# Mutating a minibinder against a Pelagibacterium response regulator

The target is a response regulator from Pelagibacterium, possibly just one domain of it.

Target sequence: MNVHYLPADAPILIIDDEFLVLWMLQDELQRLGFRSIHTASNVDSSLALVNDREFSFAFLDVNLGEQKSFPIAKVLQERGIPFAFVTGYGRAGLEGKFEETAVLHKPVSRAAIDEVVAIAH

Starting binder: MAEREGPMTVEEIMREFLDIKRQVMRVVRLAARQGLLSPENKRQVRAYMRRLHQIYAPRLRAARAREAQ

Here is the predicted structure of the unmutated complex.
């Protein structure tokens, strides 16, 4: 565990509709020592989670089925919650939005996950 | 992100590729033990592995060409 960054009980949010990606991110976060990991797979359930509690960091797929995750990203920005997009399309999938937000490219390496979480304050 | 000095070596690319592959296999084994490998989930795993190879194969070819000079 990296004691210089987020504590083990920091709540982390993962939003993706692909089980493999959810489980891979969760697996690496658990290896890093995080104990409070929350997942959602569609826009409505994601917004419900974000409205119900605070998060220290979030991972957000750009596409959730036929919808974009941009409404969720907007809420996270408004609340000052750091997050990264996880996407197979790179920044092109963001359509010129969210230019200052970190992007992780699928397939996501464990090192990339670790670095993005380590940068978050 | 960490700043990189020059392109990745063959060894570095292979290590990253194998690390991702090992993680996928770990997650798949865990899902299998819980009875969660539906036909749809197996399709997702196969698609993810195809994308992994599509991204890393050209990186390996380029790195091998550089090292052979």
């Amino acid at each position: 565990m990296n004691v210089h960054y987020l504590p083990a009980d920091a709540p982390i949010l993962i939003i993706d509709d692909e089980f493999l990606v959810l489980w891979m991110l969760q697996d690496e976060l658990q290896r890093l020592g995080f104990r409070s990991i929350h997942t959602a797979s569609n826009v409505d359930s994601s917004l419900a989670l974000v409205n119900d509690r605070e998060f220290s960091f979030a991972f957000l797929d750009v596409n959730l089925g036929e919808q974009k995750s941009f409404p969720i990203a907007k809420v996270l920005q408004e609340r000052g919650i750091p997050f990264a997009f996880v996407t197979g399309y790179g920044r092109a999938g963001l359509e010129g939005k969210f230019e200052e937000t970190a992007v992780l490219h699928k397939p996501v390496s464990r090192a990339a996950i670790d670095e993005v979480v380590a940068i978050a304050h | 992100m960490a700043e990189r000095e020059g392109p990745m070596t063959v060894e570095e690319i292979m290590r990253e590729f194998l690390d991702i592959k090992r993680q996928v296999m770990r997650v798949v084994r865990l899902a299998a033990r819980q009875g969660l490998l539906s036909p749809e989930n197996k399709r997702q795993v196969r698609a993810y592995m195809r994308r992994l190879h599509q991204i890393y194969a050209p990186r390996l070819r380029a790195a091998r060409a550089r090292e052979a000079q």

All structures and effects on binding here are computed, so treat them as plausible estimates rather than measurements.

## Helix 1 and the surrounding contacts

The binder's Gln23 touches the target's Met24 and Arg110, and its Leu36 touches the target's Trp23. How does binding change with tryptophan in place of Gln23 and alanine in place of Leu36?

Predicted binding improves, and this design becomes the running best. The new tryptophan packs against the target's Met24, Glu28, Val108, Ser109, Arg110 and Ile113 and hydrogen-bonds to its Asp27. The binder's Ala36 still meets the target's Trp23, as its Gln34 now does. The broad indole ring plausibly helps, although neither mutation is tested alone.

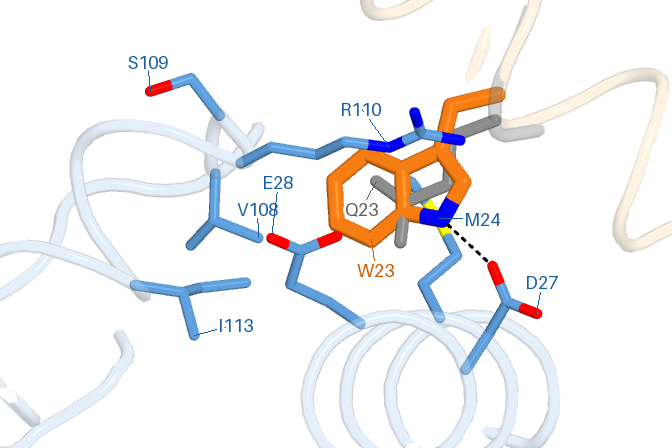
Tryptophan (orange) in place of the binder's Gln23 (gray), with target residues including Met24, Asp27 and Arg110 in blue. The close-ups each come from a single predicted structure, whose polar contacts are dashed; the description keeps to bonds found in a majority of the models.

The binder's Ala2 has no steady target contact, while its Val45 rests on the target's Phe19. Would glycine in place of Ala2 and leucine in place of Val45 make binding worse or better?

Neither, by prediction, so the running best stands. Leucine only grazes the target's Phe19 and Leu20, and the binder's Tyr48 loses contact with the target's Pro107. The longer side chain seems to add no useful packing.

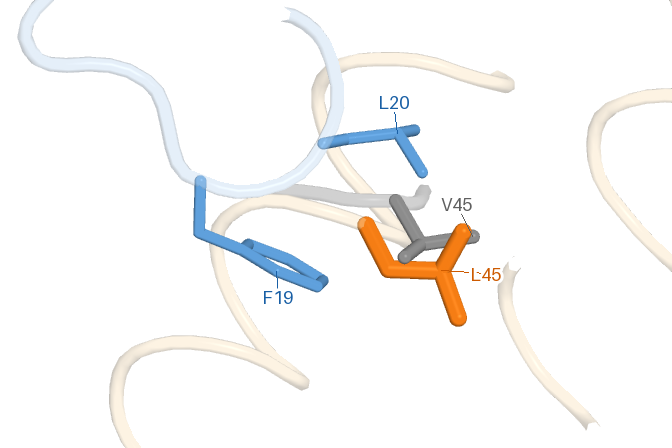
Leucine in place of the binder's Val45, with the target's Phe19 and Leu20.

The binder's Trp23 spans the target's Met24 and Arg110, and its Ile55 meets the target's Pro107. With glutamate in place of Trp23 and tyrosine in place of Ile55, would binding remain the same?

No, it is predicted to fall sharply, and both mutations are dropped. Glutamate forms a salt bridge and a backbone hydrogen bond with the target's Arg110 but gives up tryptophan's other partners. Tyrosine still touches the target's Pro107. Losing the indole is a likely cause, though tyrosine's bulk may contribute.

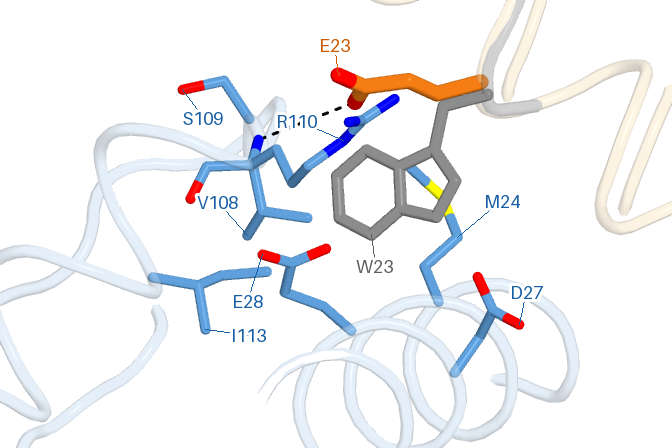
Glutamate in place of the binder's Trp23, with target residues including Met24 and Arg110.

The binder's Leu30 just brushes the target's Trp23 and Asp27. Does a design with isoleucine in place of Leu30 bind better or worse than the running best?

Computed binding is about the same, so leucine stays. Isoleucine settles against the target's Trp23, but this contact apparently adds little.

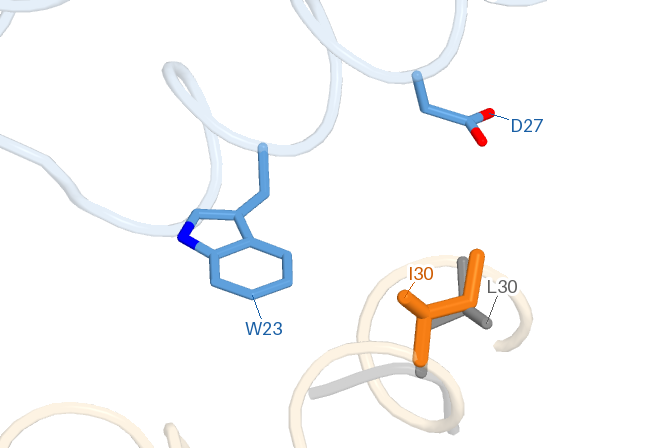
Isoleucine in place of the binder's Leu30, with the target's Trp23 and Asp27.

## Helix 2 beside the target's Pro107

The binder's Ile55 lies against the target's Pro107. Does valine in place of Ile55 improve recognition of the target?

Yes, modelled recognition improves, and valine joins the running best. It keeps the proline contact, and the binder's Arg51 now reaches that proline too. A smaller branched side chain may let the helix sit more comfortably, but the contacts do not establish why.

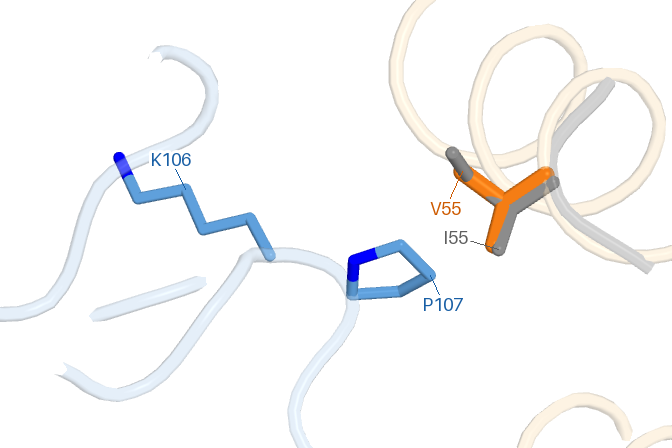
Valine in place of the binder's Ile55, with the target's Lys106 and Pro107.

The binder's Tyr48 nestles among the target's Leu20, Val21, Met24 and Pro107 and hydrogen-bonds to the backbone of its Val108. What would you expect phenylalanine in place of Tyr48 to do to binding?

It is predicted to weaken it greatly, so tyrosine stays. The ring still meets the target's Leu20, Met24 and Pro107, but the hydrogen bond and the Val21 contact disappear, along with some packing elsewhere. Phenylalanine lacks only the hydroxyl, which suggests that this group anchors the ring to the target's backbone.

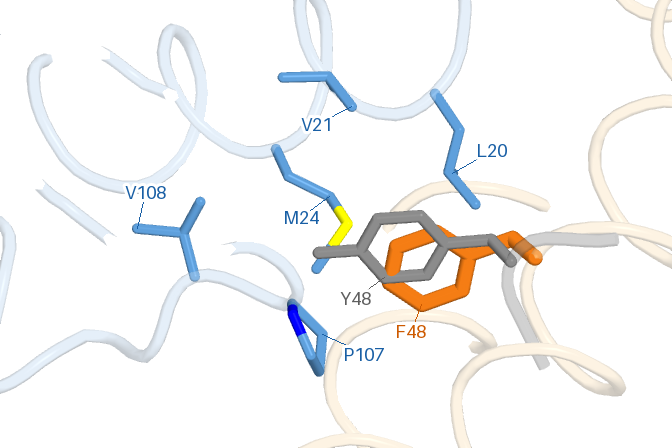
Phenylalanine in place of the binder's Tyr48, with target residues including Val21 and Val108.

The binder's Val28 skims the target's Leu20, while its Tyr48 bonds to the target's Val108. How does binding respond to alanine in place of Val28 and phenylalanine in place of Tyr48?

Predicted binding erodes badly, and the design is set aside. Alanine makes no stable target contact, and the hydrogen bond is again missing. Phenylalanine alone is probably enough to explain the drop.

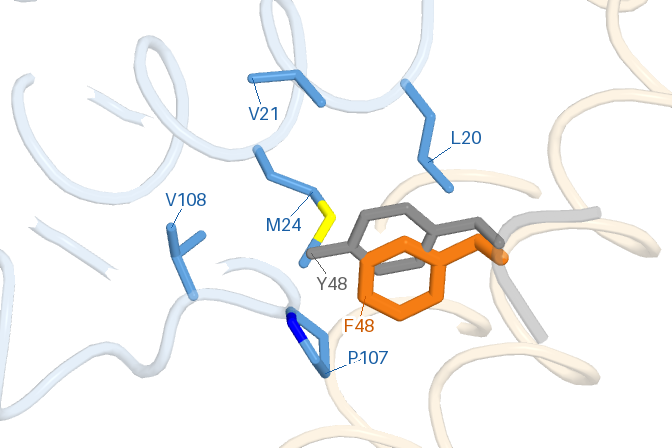
Phenylalanine in place of the binder's Tyr48, with target residues including Leu20 and Val108.

## The binder's amino terminus and the target's Phe19 and Trp23

The binder's Ala2 sits in a loop with no lasting hold on the target. Hypothetically, would serine in place of Ala2 make binding worse or better?

Neither is predicted, and alanine stays. Serine also finds no steady partner, presumably because this position lies outside the interface.

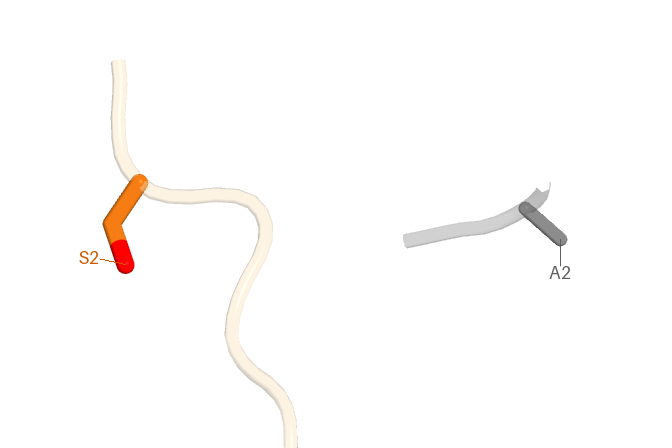
Serine in place of the binder's Ala2, with the old binder laid onto the new pose and no target residue near enough to draw.

The binder's Ala31 touches the target's Trp23. If serine in place of Ala31 were the only difference from the running best, would binding remain the same?

Yes, it is expected to stay about level, and the running best is unchanged. Serine keeps the same contact, so there seems to be room for a small, neutral hydroxyl.

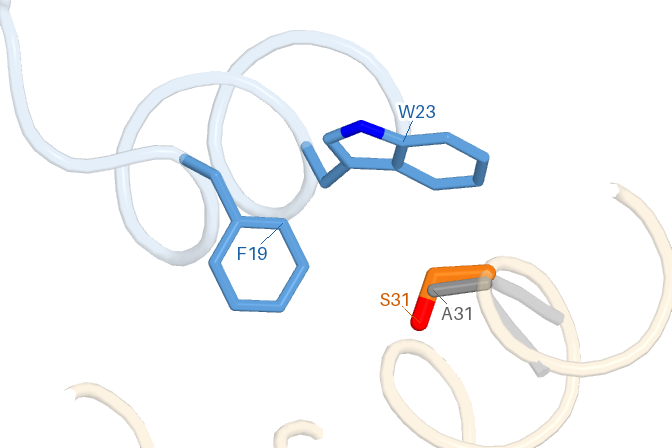
Serine in place of the binder's Ala31, with the target's Phe19 and Trp23.

The binder's Asn41 leans on the target's Phe19, and its Tyr48 bonds to the target's Val108. Does a design with glutamine in place of Asn41 and phenylalanine in place of Tyr48 bind better or worse?

Far worse, according to the prediction, so neither is kept. Glutamine shifts to the target's Trp23, which loses its contacts with the binder's Gln34 and Ala36. The missing tyrosine hydroxyl could account for the result, leaving glutamine's own effect unclear.

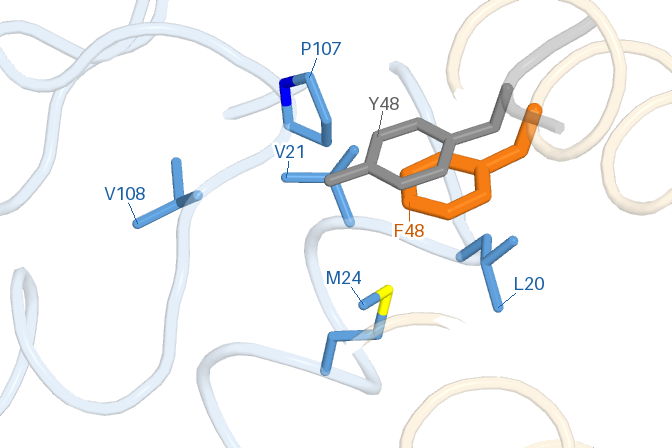
Phenylalanine in place of the binder's Tyr48, with target residues including Met24 and Val108.

The binder's Ala31 meets the target's Trp23, and its Tyr48 reaches the target's Val108 backbone. Do leucine in place of Ala31 and phenylalanine in place of Tyr48 improve recognition?

No, computed recognition worsens greatly, and both are discarded. Leucine touches the target's Phe19 as well as its Trp23, while the binder's Ala36 and Leu37 lose their hold on those rings. Whatever leucine offers, it apparently cannot replace the lost hydrogen bond.

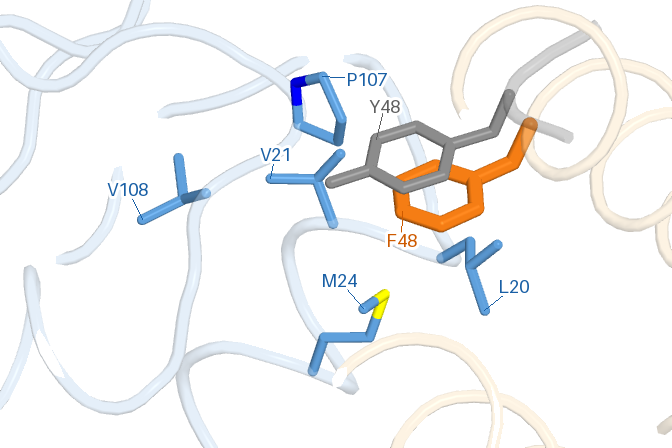
Phenylalanine in place of the binder's Tyr48, with target residues including Pro107 and Val108.

The binder's Ala31 rests on the target's Trp23, and its Arg51 lies against the target's Pro107 and like-charged Lys106. What might aspartate in place of Ala31 and leucine in place of Arg51 do to binding?

They are expected to weaken it severely and are not carried forward. Leucine keeps both of arginine's partners without the charge repulsion, while aspartate moves to the target's Phe19. Shielding a carboxylate from water beside aromatic rings may be costly, but the two effects cannot be separated.

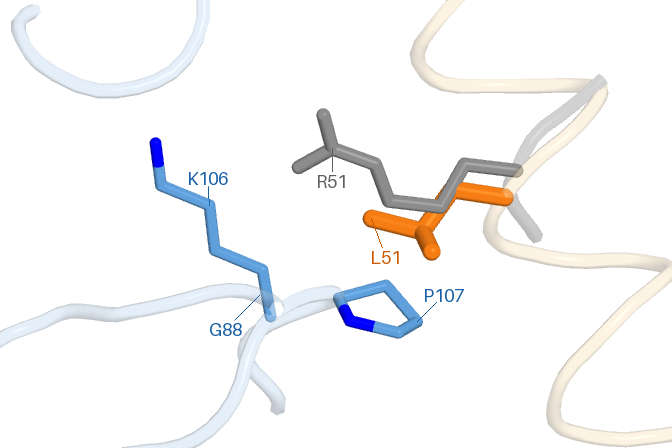
Leucine in place of the binder's Arg51, with the target's Gly88, Lys106 and Pro107.

The binder's Leu30 lightly touches the target's Trp23 and Asp27, and its Leu52 sits against the target's Pro107. How do phenylalanine in place of Leu30 and methionine in place of Leu52 change binding?

They leave predicted binding much as it is, so the running best holds. Phenylalanine meets the target's Trp23, while methionine and now the binder's Tyr56 touch the target's Pro107. Both sites appear to accept another hydrophobic side chain.

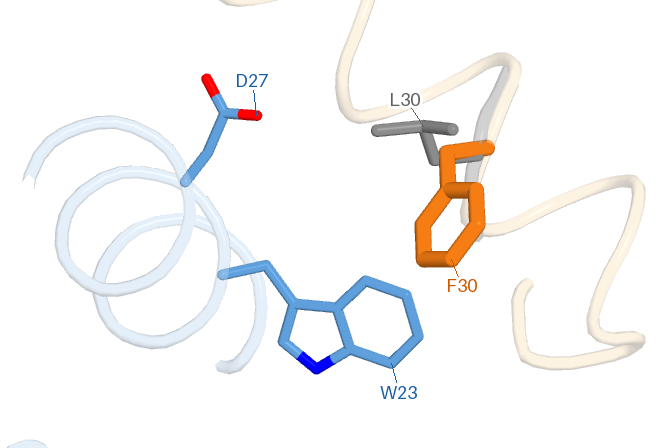
Phenylalanine in place of the binder's Leu30, with the target's Trp23 and Asp27.

The binder's Ala31 and Gln34 both contact the target's Trp23. Would glutamine in place of Ala31 and arginine in place of Gln34 make binding worse or better?

Worse, as modelled, and neither is retained. The new glutamine still touches the target's Trp23, but arginine finds no steady partner, and the binder's Ala36 and Leu37 lose their aromatic contacts. Giving up the binder's Gln34 contact may matter, though either mutation could be responsible.

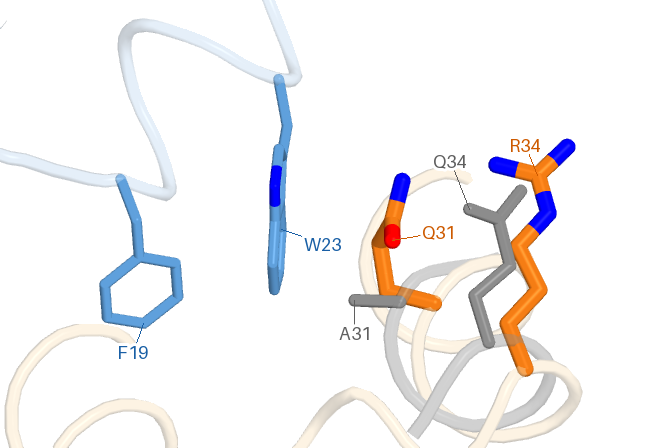
Glutamine and arginine in place of the binder's Ala31 and Gln34, with the target's Phe19 and Trp23.

## The flanks at the target's Phe19 and Pro107

The binder's Asn41 touches the target's Phe19, and its Leu52 touches the target's Pro107. With tyrosine in place of Asn41 and aspartate in place of Leu52, would binding remain the same?

No, predicted binding decreases steeply, and the design is dropped. The binder cannot be placed reliably on the target, so there are no contacts to interpret. Added bulk at one site or a charge at the other could be the cause.

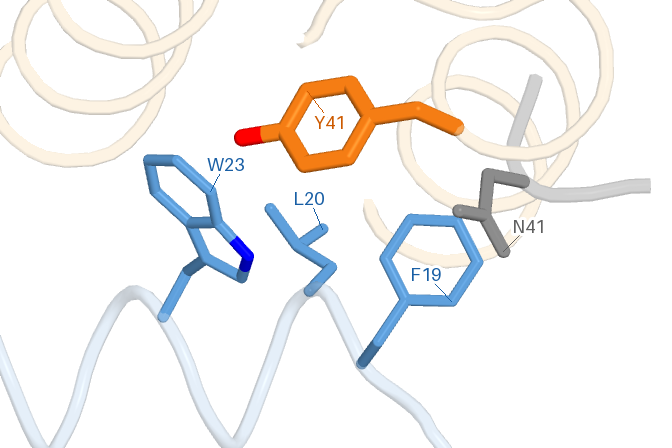
Tyrosine in place of the binder's Asn41, with the target's Phe19, Leu20 and Trp23.

The binder's Asn41 is a neutral amide beside the target's Phe19. Does a design with aspartate in place of Asn41 bind better or worse than the running best?

Much worse, by prediction, so asparagine stays. Aspartate still meets the target's Phe19, while contacts elsewhere shuffle: the binder's Val27 leaves the target's Asp27, and its Gln44 reaches the target's Glu18. The two side chains have nearly the same shape, so a negative charge near hydrophobic and acidic target residues is the likely problem.

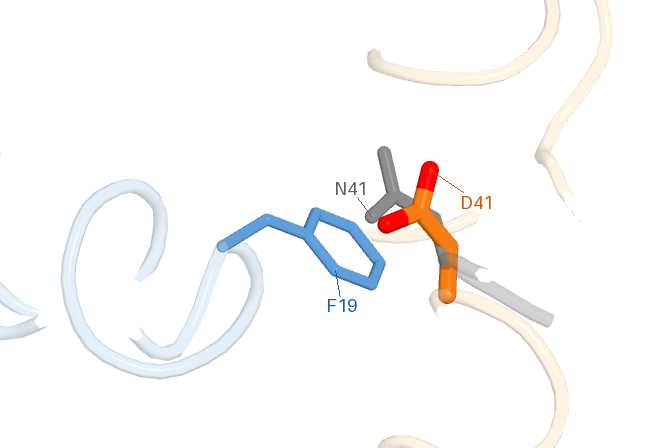
Aspartate in place of the binder's Asn41, with the target's Phe19.

The binder's Ala31 lies against the target's Trp23. Does valine in place of Ala31 confer improved recognition?

No, predicted recognition is essentially unaffected, and alanine stays. Valine adds a contact with the target's Phe19, but the binder's Ala36, Leu37 and Arg51 lose packing. These changes may cancel, or may simply matter little.

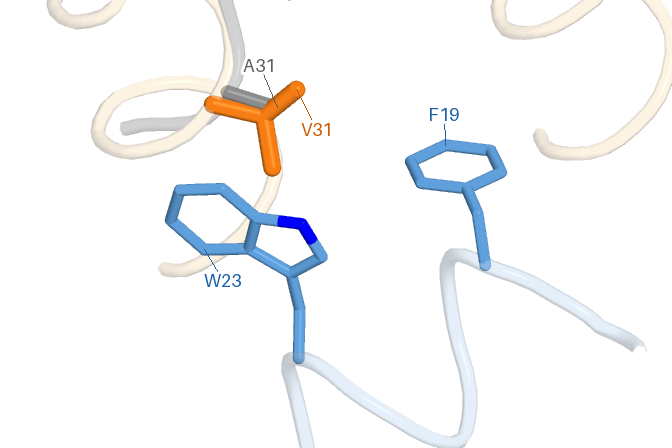
Valine in place of the binder's Ala31, with the target's Phe19 and Trp23.

The binder's Leu52 presses against the target's Pro107. What, if anything, would arginine in place of Leu52 do to binding strength?

It is expected to weaken it greatly, so leucine stays. Arginine still reaches the proline, but the binder's Tyr48 loses its hydrogen bond to the target's Val108, and the binder's Ile20 and Gln44 lose packing. A long, charged neighbour plausibly unsettles the tyrosine.

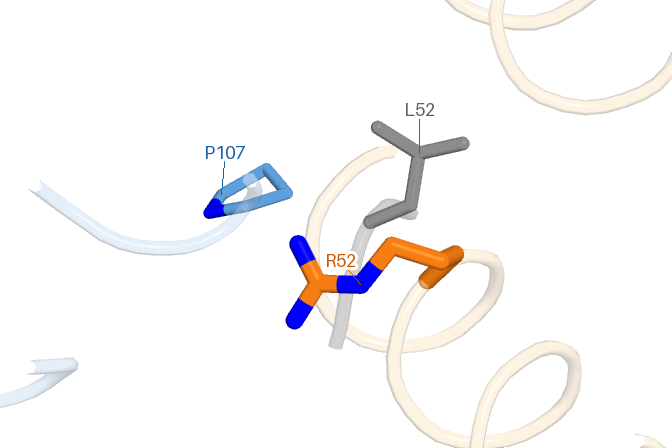
Arginine in place of the binder's Leu52, with the target's Pro107.

## The whole interface

The best design overall carries tryptophan in place of Gln23, alanine in place of Leu36 and valine in place of Ile55. It is predicted to bind far better than the starting binder, with a confidently modelled interface.

Final binder: MAEREGPMTVEEIMREFLDIKRWVMRVVRLAARQGALSPENKRQVRAYMRRLHQVYAPRLRAARAREAQ

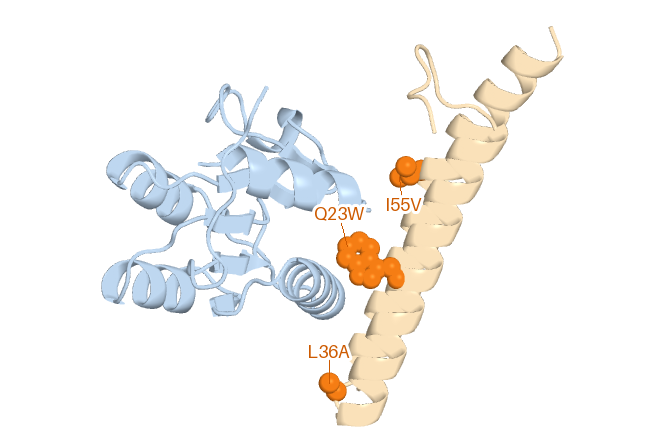
The final complex, with the target pale blue, the binder pale orange and the side chains that differ from the start as orange spheres.

The predictions favor two aromatic anchors on the binder. Tyrosine at position 48 has the clearest support: its ring sits on a hydrophobic patch while its hydroxyl bonds to the target's Val108 backbone. Tryptophan at position 23 spans the target's Met24 and the stretch from Val108 to Ile113, although its evidence comes only from paired mutations.

Beside the target's Pro107, they favor a hydrophobic side chain such as leucine or methionine at binder position 52, and compact valine at 55. Beside the target's Phe19 and Trp23, they favor neutral asparagine at binder position 41 and a small, uncharged residue such as alanine, serine or valine at 31. Binder positions 2, 30 and 45 tolerate the mutations tried, without predicted gain.

The predictions argue against removing the binder's Tyr48 hydroxyl, or placing aspartate at its position 41 or arginine at 52. Less certainly, they also disfavor glutamate at binder position 23 and aspartate at 31 or 52.